Student: The target is a type II toxin-antitoxin system RelE/ParE family toxin: MAELNFHPSIYQEVQEAYSWYEQQAAGLGEVFIGELEAACESIRSLPETWPKFGKRTRRFLLTKFPYAVVYTPSTSTCHVVAVELNRFAVASKPGSFPRDQVD

The starting binder is a nanobody: QLQLVETGGGLVKPGGSLRLSCVVSGFWLAFRRMAWVRQAPGKELEWVSDINPVVGKIYYADSVKGRFTISTDNAKNTLYLQMSSLKPEDTAVYYCARKSLSGGGGLDYWGQGTQVTVSS

Computed backbone of the complex, before any changes:
């Protein structure tokens, strides 16, 4: 299994998402953390399985939240470089994410 | 397999200091609320300190405020408890534990504990 390392900026990105969801409903930030944890485990277990995103990156889309985990796979370590809103899912394939369908 | 392993306990004189460590594996410490809990001989479990590293929120029991400091090292997946100005009343087995994500807020995984003895 690969090891996961997080770019230092990830902690603030996760903090911002967590705080926003907690403002929407108590406990929703905890649900977000659970999905993020499961995503990171999927990446660690099968780092070469998830769709390519950029030249050297891959992207894992969360199920219940419009967020993606962006990472660079390597032979022994994956580097998580972003946990961000997946605004491009709306642009690239409307209807692929029913909850992301706007306009 | 989730594991939490406490180290750093020992015998220390009153007024002394110790740093406890809790190395975790099977999850990422940076995303989970964590706690230190202790049990003195013949007494009930006592909550000592909490940390939510996602938002940087830290809480202490009144009995340890100003003397103990909880912290994390995300790169090492390690939780710390820096204990200073130790008193005989701090003698206990110290456990690190992970808080459940469920709405109950309980502790779902515990370490084996490390003994701290404060004695002359």
């Amino acid at each position: 299994m690969a090891e996961l390392n997080f770019h230092p900026s990830i902690y603030q990105e996760v903090q911002e998402a967590y705080s926003w969801y907690e403002q929407q409903a108590a406990g929703l930030g905890e649900v977000f953390i659970g999905e993020l944890e499961a995503a990171c485990e999927s990446i660690r277990s099968l780092p070469e399985t998830w769709p390519k995103f950029g030249k050297r990156t891959r992207r894992f889309l969360l199920t219940k939240f419009p967020y993606a985990v962006v990472y660079t796979p390597s032979t022994s370590t994956c580097h998580v470089v972003a946990v961000e809103l997946n605004r491009f899912a709306v642009a690239s394939k409307p209807g692929s994410f029913p909850r992301d369908q706007v306009d | 397999q989730l594991q939490l392993v406490e180290t750093g306990g020992g015998l220390v004189k009153p007024g002394g200091s110790l740093r406890l460590s809790c190395v975790v594996s099977g999850f990422w410490l940076a995303f989970r609320r964590m706690a230190w809990v202790r049990q003195a001989p013949g007494k009930e479990l006592e909550w000592v300190s909490d940390i939510n590293p996602v938002v940087g929120k830290i809480y202490y029991a009144d009995s340890v405020k100003g003397r103990f400091t909880i912290s994390t090292d995300n790169a090492k997946n390690t939780l710390y408890l820096q204990m200073s100005s130790l008193k005989p009343e701090d003698t206990a087995v110290y456990y690190c534990a992970r808080k459940s994500l469920s709405g109950g807020g309980g502790l779902d995984y515990w370490g084996q504990g490390t003994q701290v003895t404060v004695s002359s």

Where do they meet?

Tutor: Mostly along the target's helical stretches from Ile10 to Ser19 and Glu30 to Arg44, plus strand residues Leu4 and Phe6. The site combines hydrophobic surface with acidic residues such as Glu30 and Glu37. All structures and binding outcomes here are a model's predictions, not measurements. Numbering is sequential along each chain, with no antibody scheme.

Student: Call the best design so far the parent. What does p.Val54Leu do in the binder's CDR2?

Tutor: By the model, the mutant is about as likely to bind, so the parent stays. Val54 rests against target Val14, Gln15 and Tyr18. The longer leucine touches Tyr18 and Ile33, while the backbone of binder Pro53 gains a hydrogen bond to target Gln15. The gains and losses may cancel.

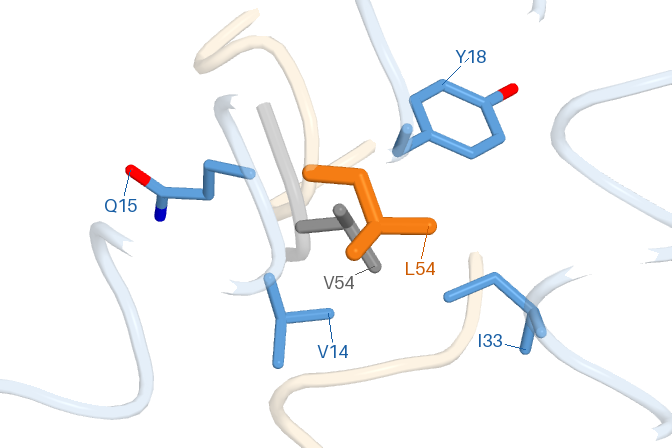
The p.Val54Leu change, with the old side chain gray, the new one orange, and target Val14, Gln15, Tyr18 and Ile33 blue. These views use one predicted model apiece and draw its polar contacts as dashes; the text counts only contacts that most of the models share.

Student: And p.Trp28Ile, in CDR1?

Tutor: The model finds it less likely to bind. Trp28 covers target Leu4, Phe6, Cys40 and Glu41, whereas isoleucine reaches only Phe6 and Cys40. Binder Val54 also loses target Val14. A broad ring seems better suited to spanning this patch.

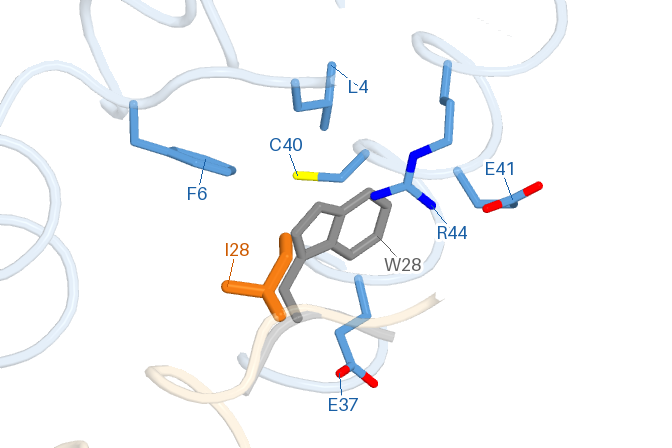
The p.Trp28Ile change beside target Leu4, Phe6, Cys40 and Glu41.

Student: What about p.Phe27Arg, next door?

Tutor: Predicted binding becomes far less likely. Phe27 only grazes target Glu37, yet with arginine the nanobody cannot be placed reliably. That slight contact doesn't explain the drop; perhaps the ring supports CDR1's shape.

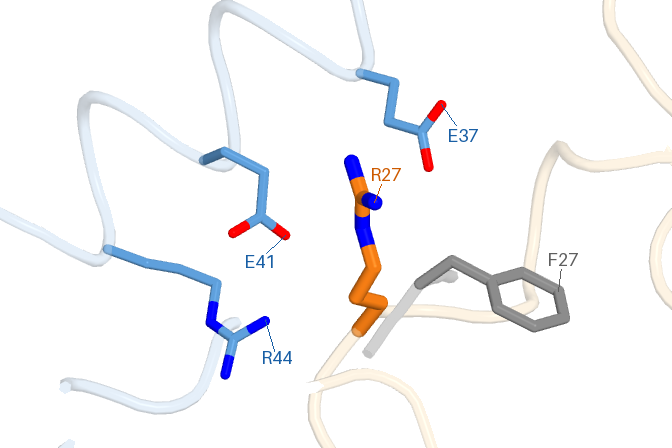
The p.Phe27Arg change with target Glu37, Glu41 and Arg44.

Student: And p.Phe27Leu?

Tutor: It is less likely to bind, by the model, and its placement is uncertain. The penalty is milder than arginine's, so hydrophobic character may replace part of what phenylalanine supplies.

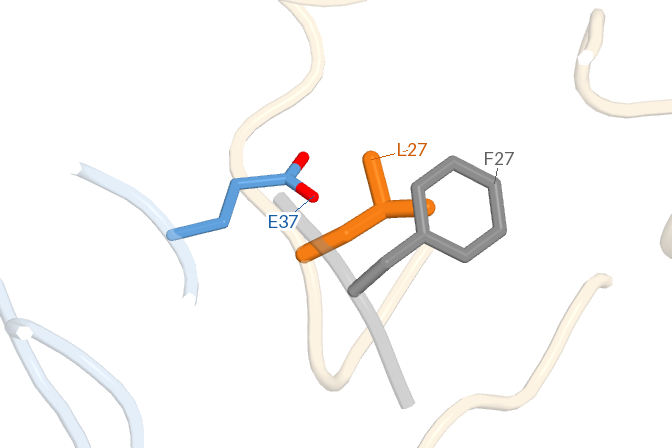
The p.Phe27Leu change near target Glu37.

Student: How does p.Arg33Met fare, further along CDR1?

Tutor: The model rates it less likely to bind. Binder Arg33 forms a salt bridge with target Glu30. Methionine is long and flexible but uncharged, so it cannot make that pairing, and no dependable arrangement emerges.

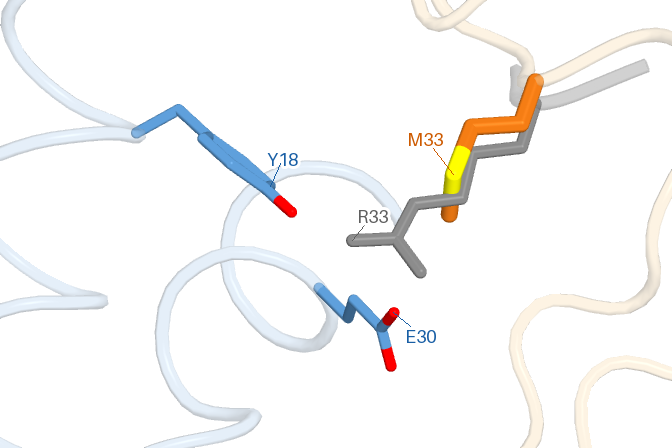
The p.Arg33Met change beside target Tyr18 and Glu30.

Student: What of p.Arg33His?

Tutor: This mutant comes out far less likely to bind, with no clear predicted position on the target. Histidine is shorter than arginine and mostly neutral, probably a poor partner for target Glu30.

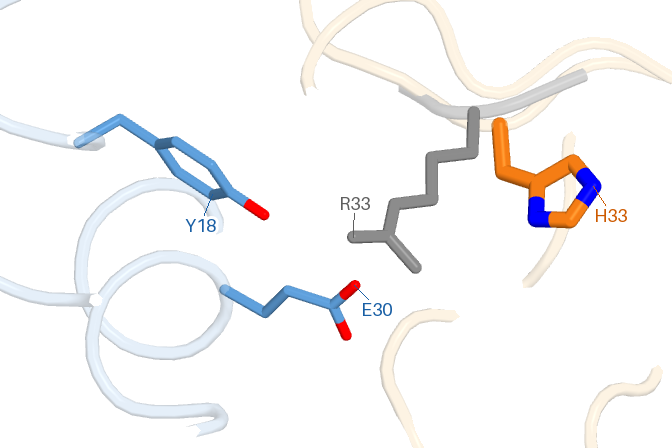
Target Tyr18 and Glu30 alongside the p.Arg33His change.

Student: And p.Arg33Gly?

Tutor: Again, far less likely to bind by the model, and not reliably placed. Glycine removes the side chain and may loosen the loop. All these replacements give up the positive charge facing target Glu30, suggesting that the salt bridge matters.

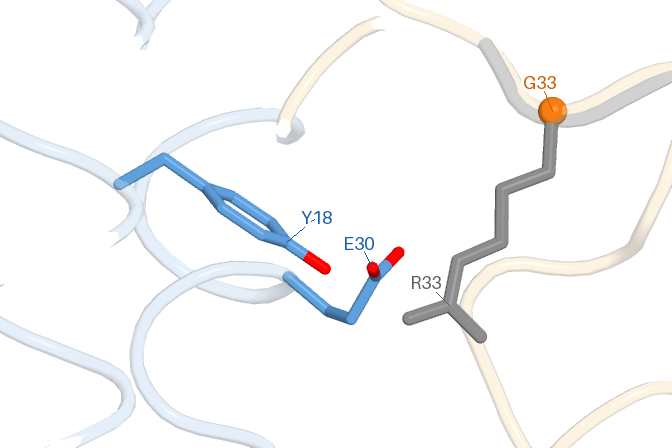
The p.Arg33Gly mutant laid onto the parent's pose, with target Tyr18 and Glu30.

Student: What happens with p.Phe31Met, also in CDR1?

Tutor: The model makes binding far less likely. Phe31 sits among target Phe6, Tyr11, Val14, Ile33 and Leu36, a hydrophobic pocket. Methionine's contacts are uncertain, but a flexible chain probably fills that space less well than a flat ring.

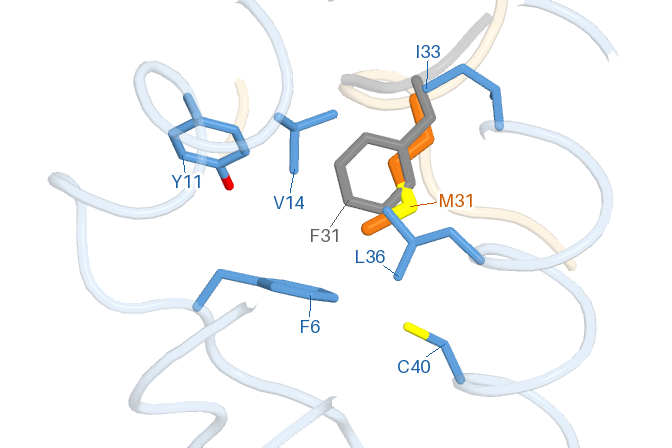
The p.Phe31Met change amid target Phe6, Tyr11, Val14, Ile33 and Leu36.

Student: Back in CDR2, what about p.Val55Tyr?

Tutor: It is predicted to be far less likely to bind. Val55 lies against target Tyr18, while the mutant has no trustworthy placement. Tyrosine may be too bulky there.

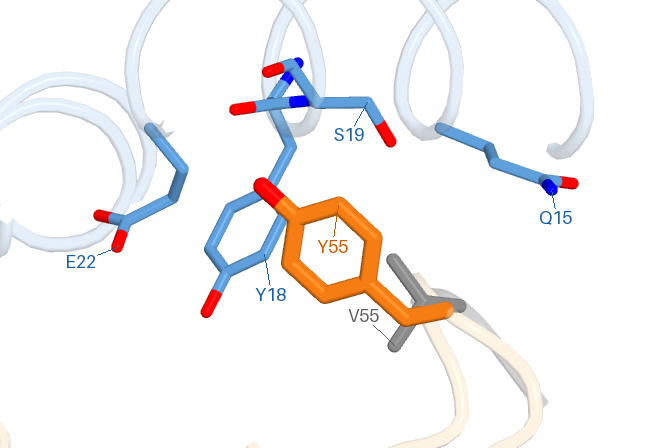
The p.Val55Tyr mutant overlaid on the parent's pose, with target Gln15, Tyr18, Ser19 and Glu22.

Student: And p.Val55Asn?

Tutor: Also far less likely to bind, says the model, which leaves the complex unresolved. Asparagine is near valine's size but polar, so the ring of target Tyr18 seems to prefer a nonpolar neighbor.

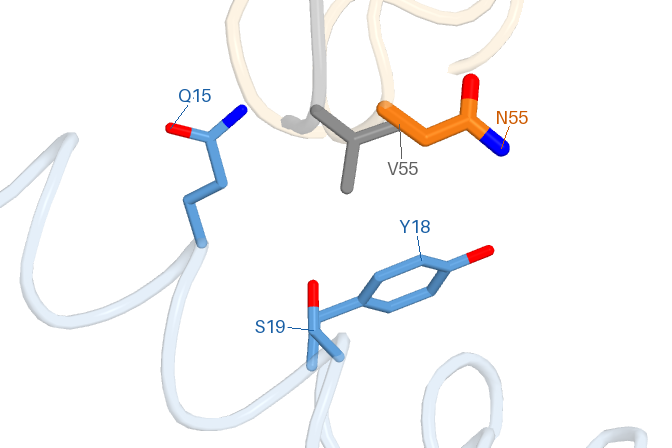
The p.Val55Asn change beside target Gln15, Tyr18 and Ser19.

Student: What does p.Val54Ala do?

Tutor: It leaves the nanobody far less likely to bind in the model, without a convincing fit. Alanine probably offers too little surface to replace valine against target Val14, Gln15 and Tyr18.

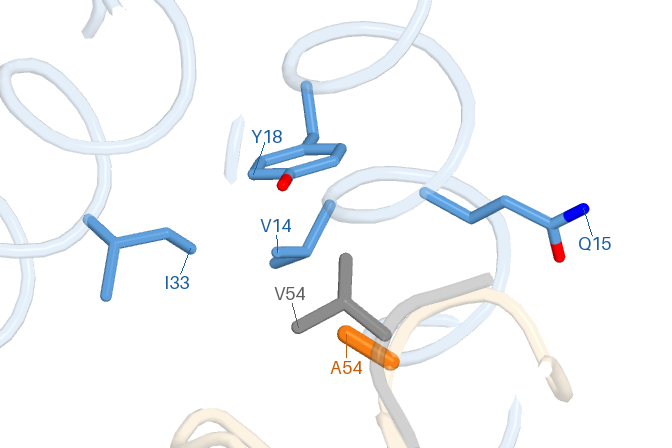
The p.Val54Ala mutant laid onto the parent's pose, with target Val14, Gln15, Tyr18 and Ile33.

Student: How about p.Phe31Ile, in CDR1?

Tutor: By the model, it is far less likely to bind, and its contacts cannot be trusted. Isoleucine is hydrophobic but branches near the backbone. As with methionine, greasiness alone seems insufficient for the pocket around target Phe6 and Tyr11.

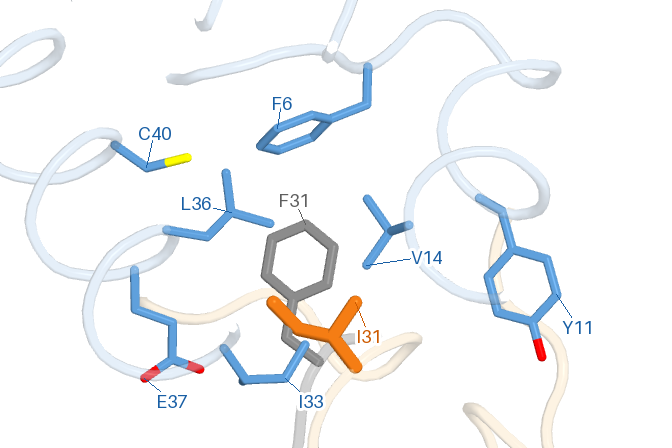
The p.Phe31Ile change among target Phe6, Tyr11, Val14, Ile33 and Leu36.

Student: And p.Val54Tyr, in CDR2?

Tutor: Binding is far less likely by the model, with no settled arrangement. Tyrosine may crowd valine's spot between target Val14 and Tyr18. Together with alanine and leucine, it suggests a preference for medium size.

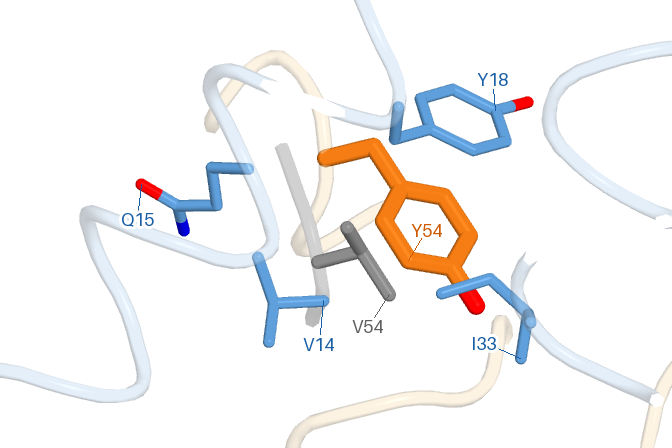
The p.Val54Tyr change with target Val14, Gln15, Tyr18 and Ile33.

Student: What about p.Phe31Trp, in CDR1?

Tutor: This mutant is more likely to bind, by the model, and becomes the parent. Tryptophan keeps phenylalanine's contacts with target Phe6, Tyr11, Val14, Ile33 and Leu36, and adds Ile10. It retains the flat aromatic face that methionine and isoleucine lack, and its larger ring system probably fills the pocket more fully.

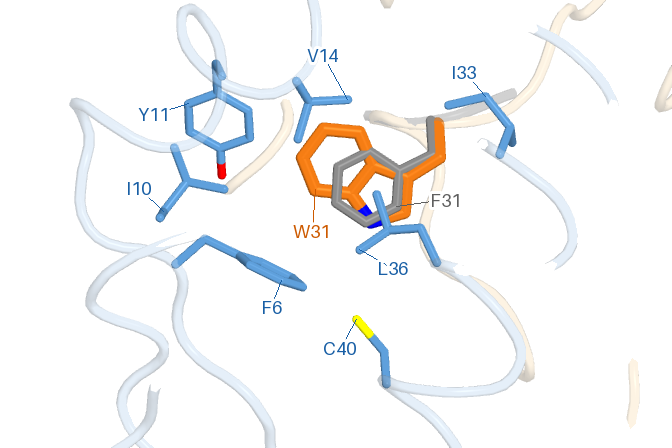
The p.Phe31Trp change amid target Phe6, Ile10, Tyr11, Val14, Ile33 and Leu36.

Student: With Trp31 in the binder, what does p.Val55Lys do in CDR2?

Tutor: The model judges it far less likely to bind and cannot position it confidently. A long, charged side chain seems a poor substitute for compact valine against target Tyr18.

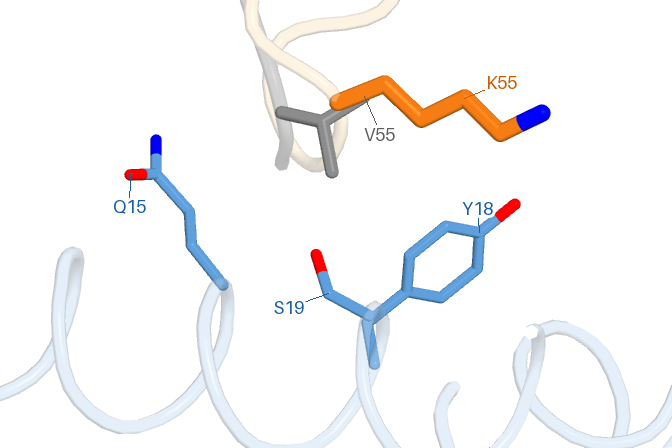
The p.Val55Lys change near target Gln15, Tyr18 and Ser19.

Student: And p.Gly106Glu, in CDR3?

Tutor: Predicted binding becomes more likely, so Glu106 joins Trp31 in the parent. Neither glycine nor glutamate touches the target consistently, so contacts don't explain the gain. Replacing a flexible glycine might steady the loop, but that is conjecture.

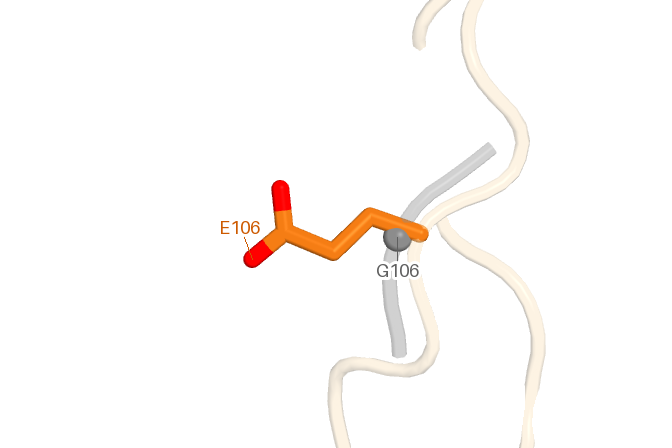
The p.Gly106Glu change, with no target residue close enough to draw.

Student: How does p.Val55Lys fare on this new parent?

Tutor: It remains far less likely to bind, by the model. Here lysine touches target Tyr18, as valine does, but other interactions go: binder Trp31 loses target Ile33, binder Arg33 its salt bridge to target Glu30, and binder Asn52 its hydrogen bond to target Tyr18. Accommodating lysine appears to disturb the wider interface.

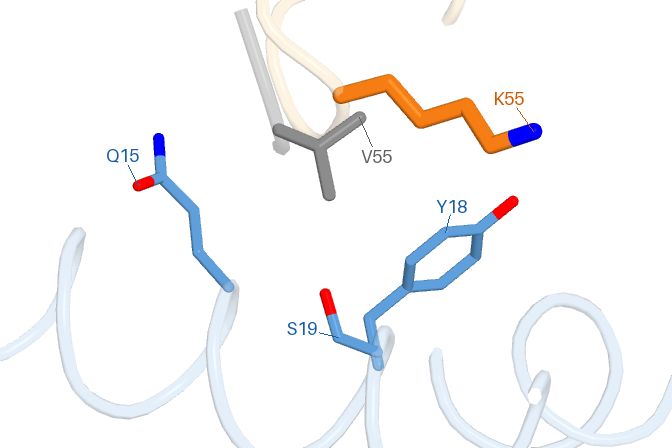
Target Gln15, Tyr18 and Ser19 around the p.Val55Lys change.

Student: What of p.Asn52Tyr, in CDR2?

Tutor: The model rates it less likely to bind. Asparagine's hydrogen bond to target Tyr18 gives way to packing against Tyr18 and Glu30, plus a hydrogen bond to Glu30. Meanwhile, binder Trp31 gains target Glu37 but loses Ile10 and Ile33, and binder Val54 loses target Tyr18. The new contacts apparently cost more valuable hydrophobic packing.

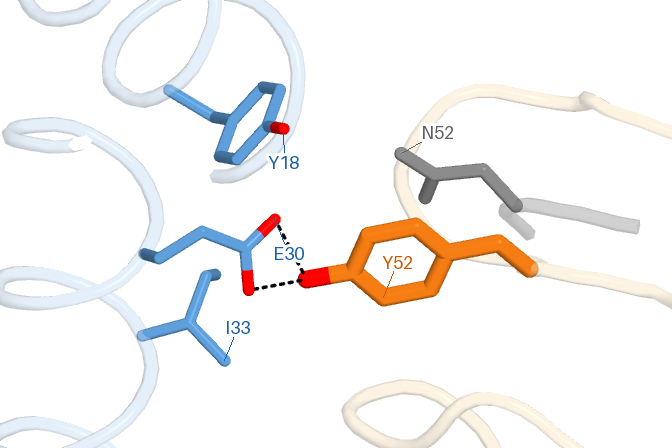
The p.Asn52Tyr change beside target Tyr18, Glu30 and Ile33.

Student: And p.Val54Leu on the current parent?

Tutor: Now it is less likely to bind, by the model. Leucine keeps target Tyr18 and trades Val14 for Ile33, and the backbone of binder Pro53 again bonds to target Gln15. This time, though, binder Trp28 loses target Glu41, and binder Asn52 loses its hydrogen bond to target Tyr18. Those losses may be why a previously neutral change hurts here.

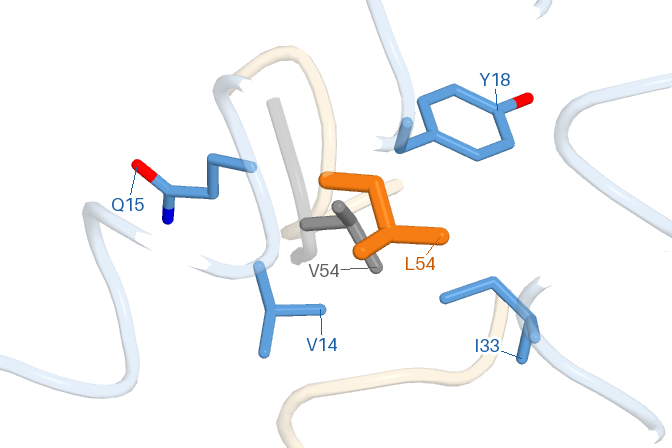
The p.Val54Leu change with target Val14, Gln15, Tyr18 and Ile33.

Student: Which design is best overall?

Tutor: The one carrying p.Phe31Trp and p.Gly106Glu. By the model, it is far more likely to bind than the starting nanobody, with moderate confidence in its interface. Its sequence is: QLQLVETGGGLVKPGGSLRLSCVVSGFWLAWRRMAWVRQAPGKELEWVSDINPVVGKIYYADSVKGRFTISTDNAKNTLYLQMSSLKPEDTAVYYCARKSLSGGGELDYWGQGTQVTVSS

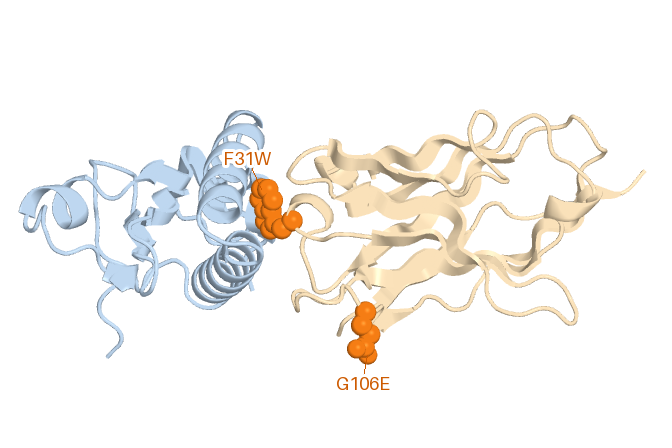
The final complex, with the target pale blue, the binder pale orange, and binder Trp31 and Glu106 side chains as orange spheres.

Student: So what does this target want from a binder?

Tutor: The predictions favor large aromatics in CDR1: Trp31 in the hydrophobic pocket and Trp28 across target Leu4, Phe6, Cys40, Glu41 and Arg44. They favor binder Arg33 opposite target Glu30 and, in CDR2, compact Val54 and Val55 with hydrogen-bonding Asn52 around target Tyr18. Binder Phe27 and Glu106 are preferred despite little direct contact. Binder Arg32 pairs with target Glu37, binder Ala30 and Asn74 meet target Tyr11, and binder Leu101 meets target Ile33, though no mutant tests these.

In the binder, the predictions argue against losing the rings at 27, 28 or 31, removing the charge at 33, putting tyrosine at 52, resizing 54, or placing bulky or polar residues at 55.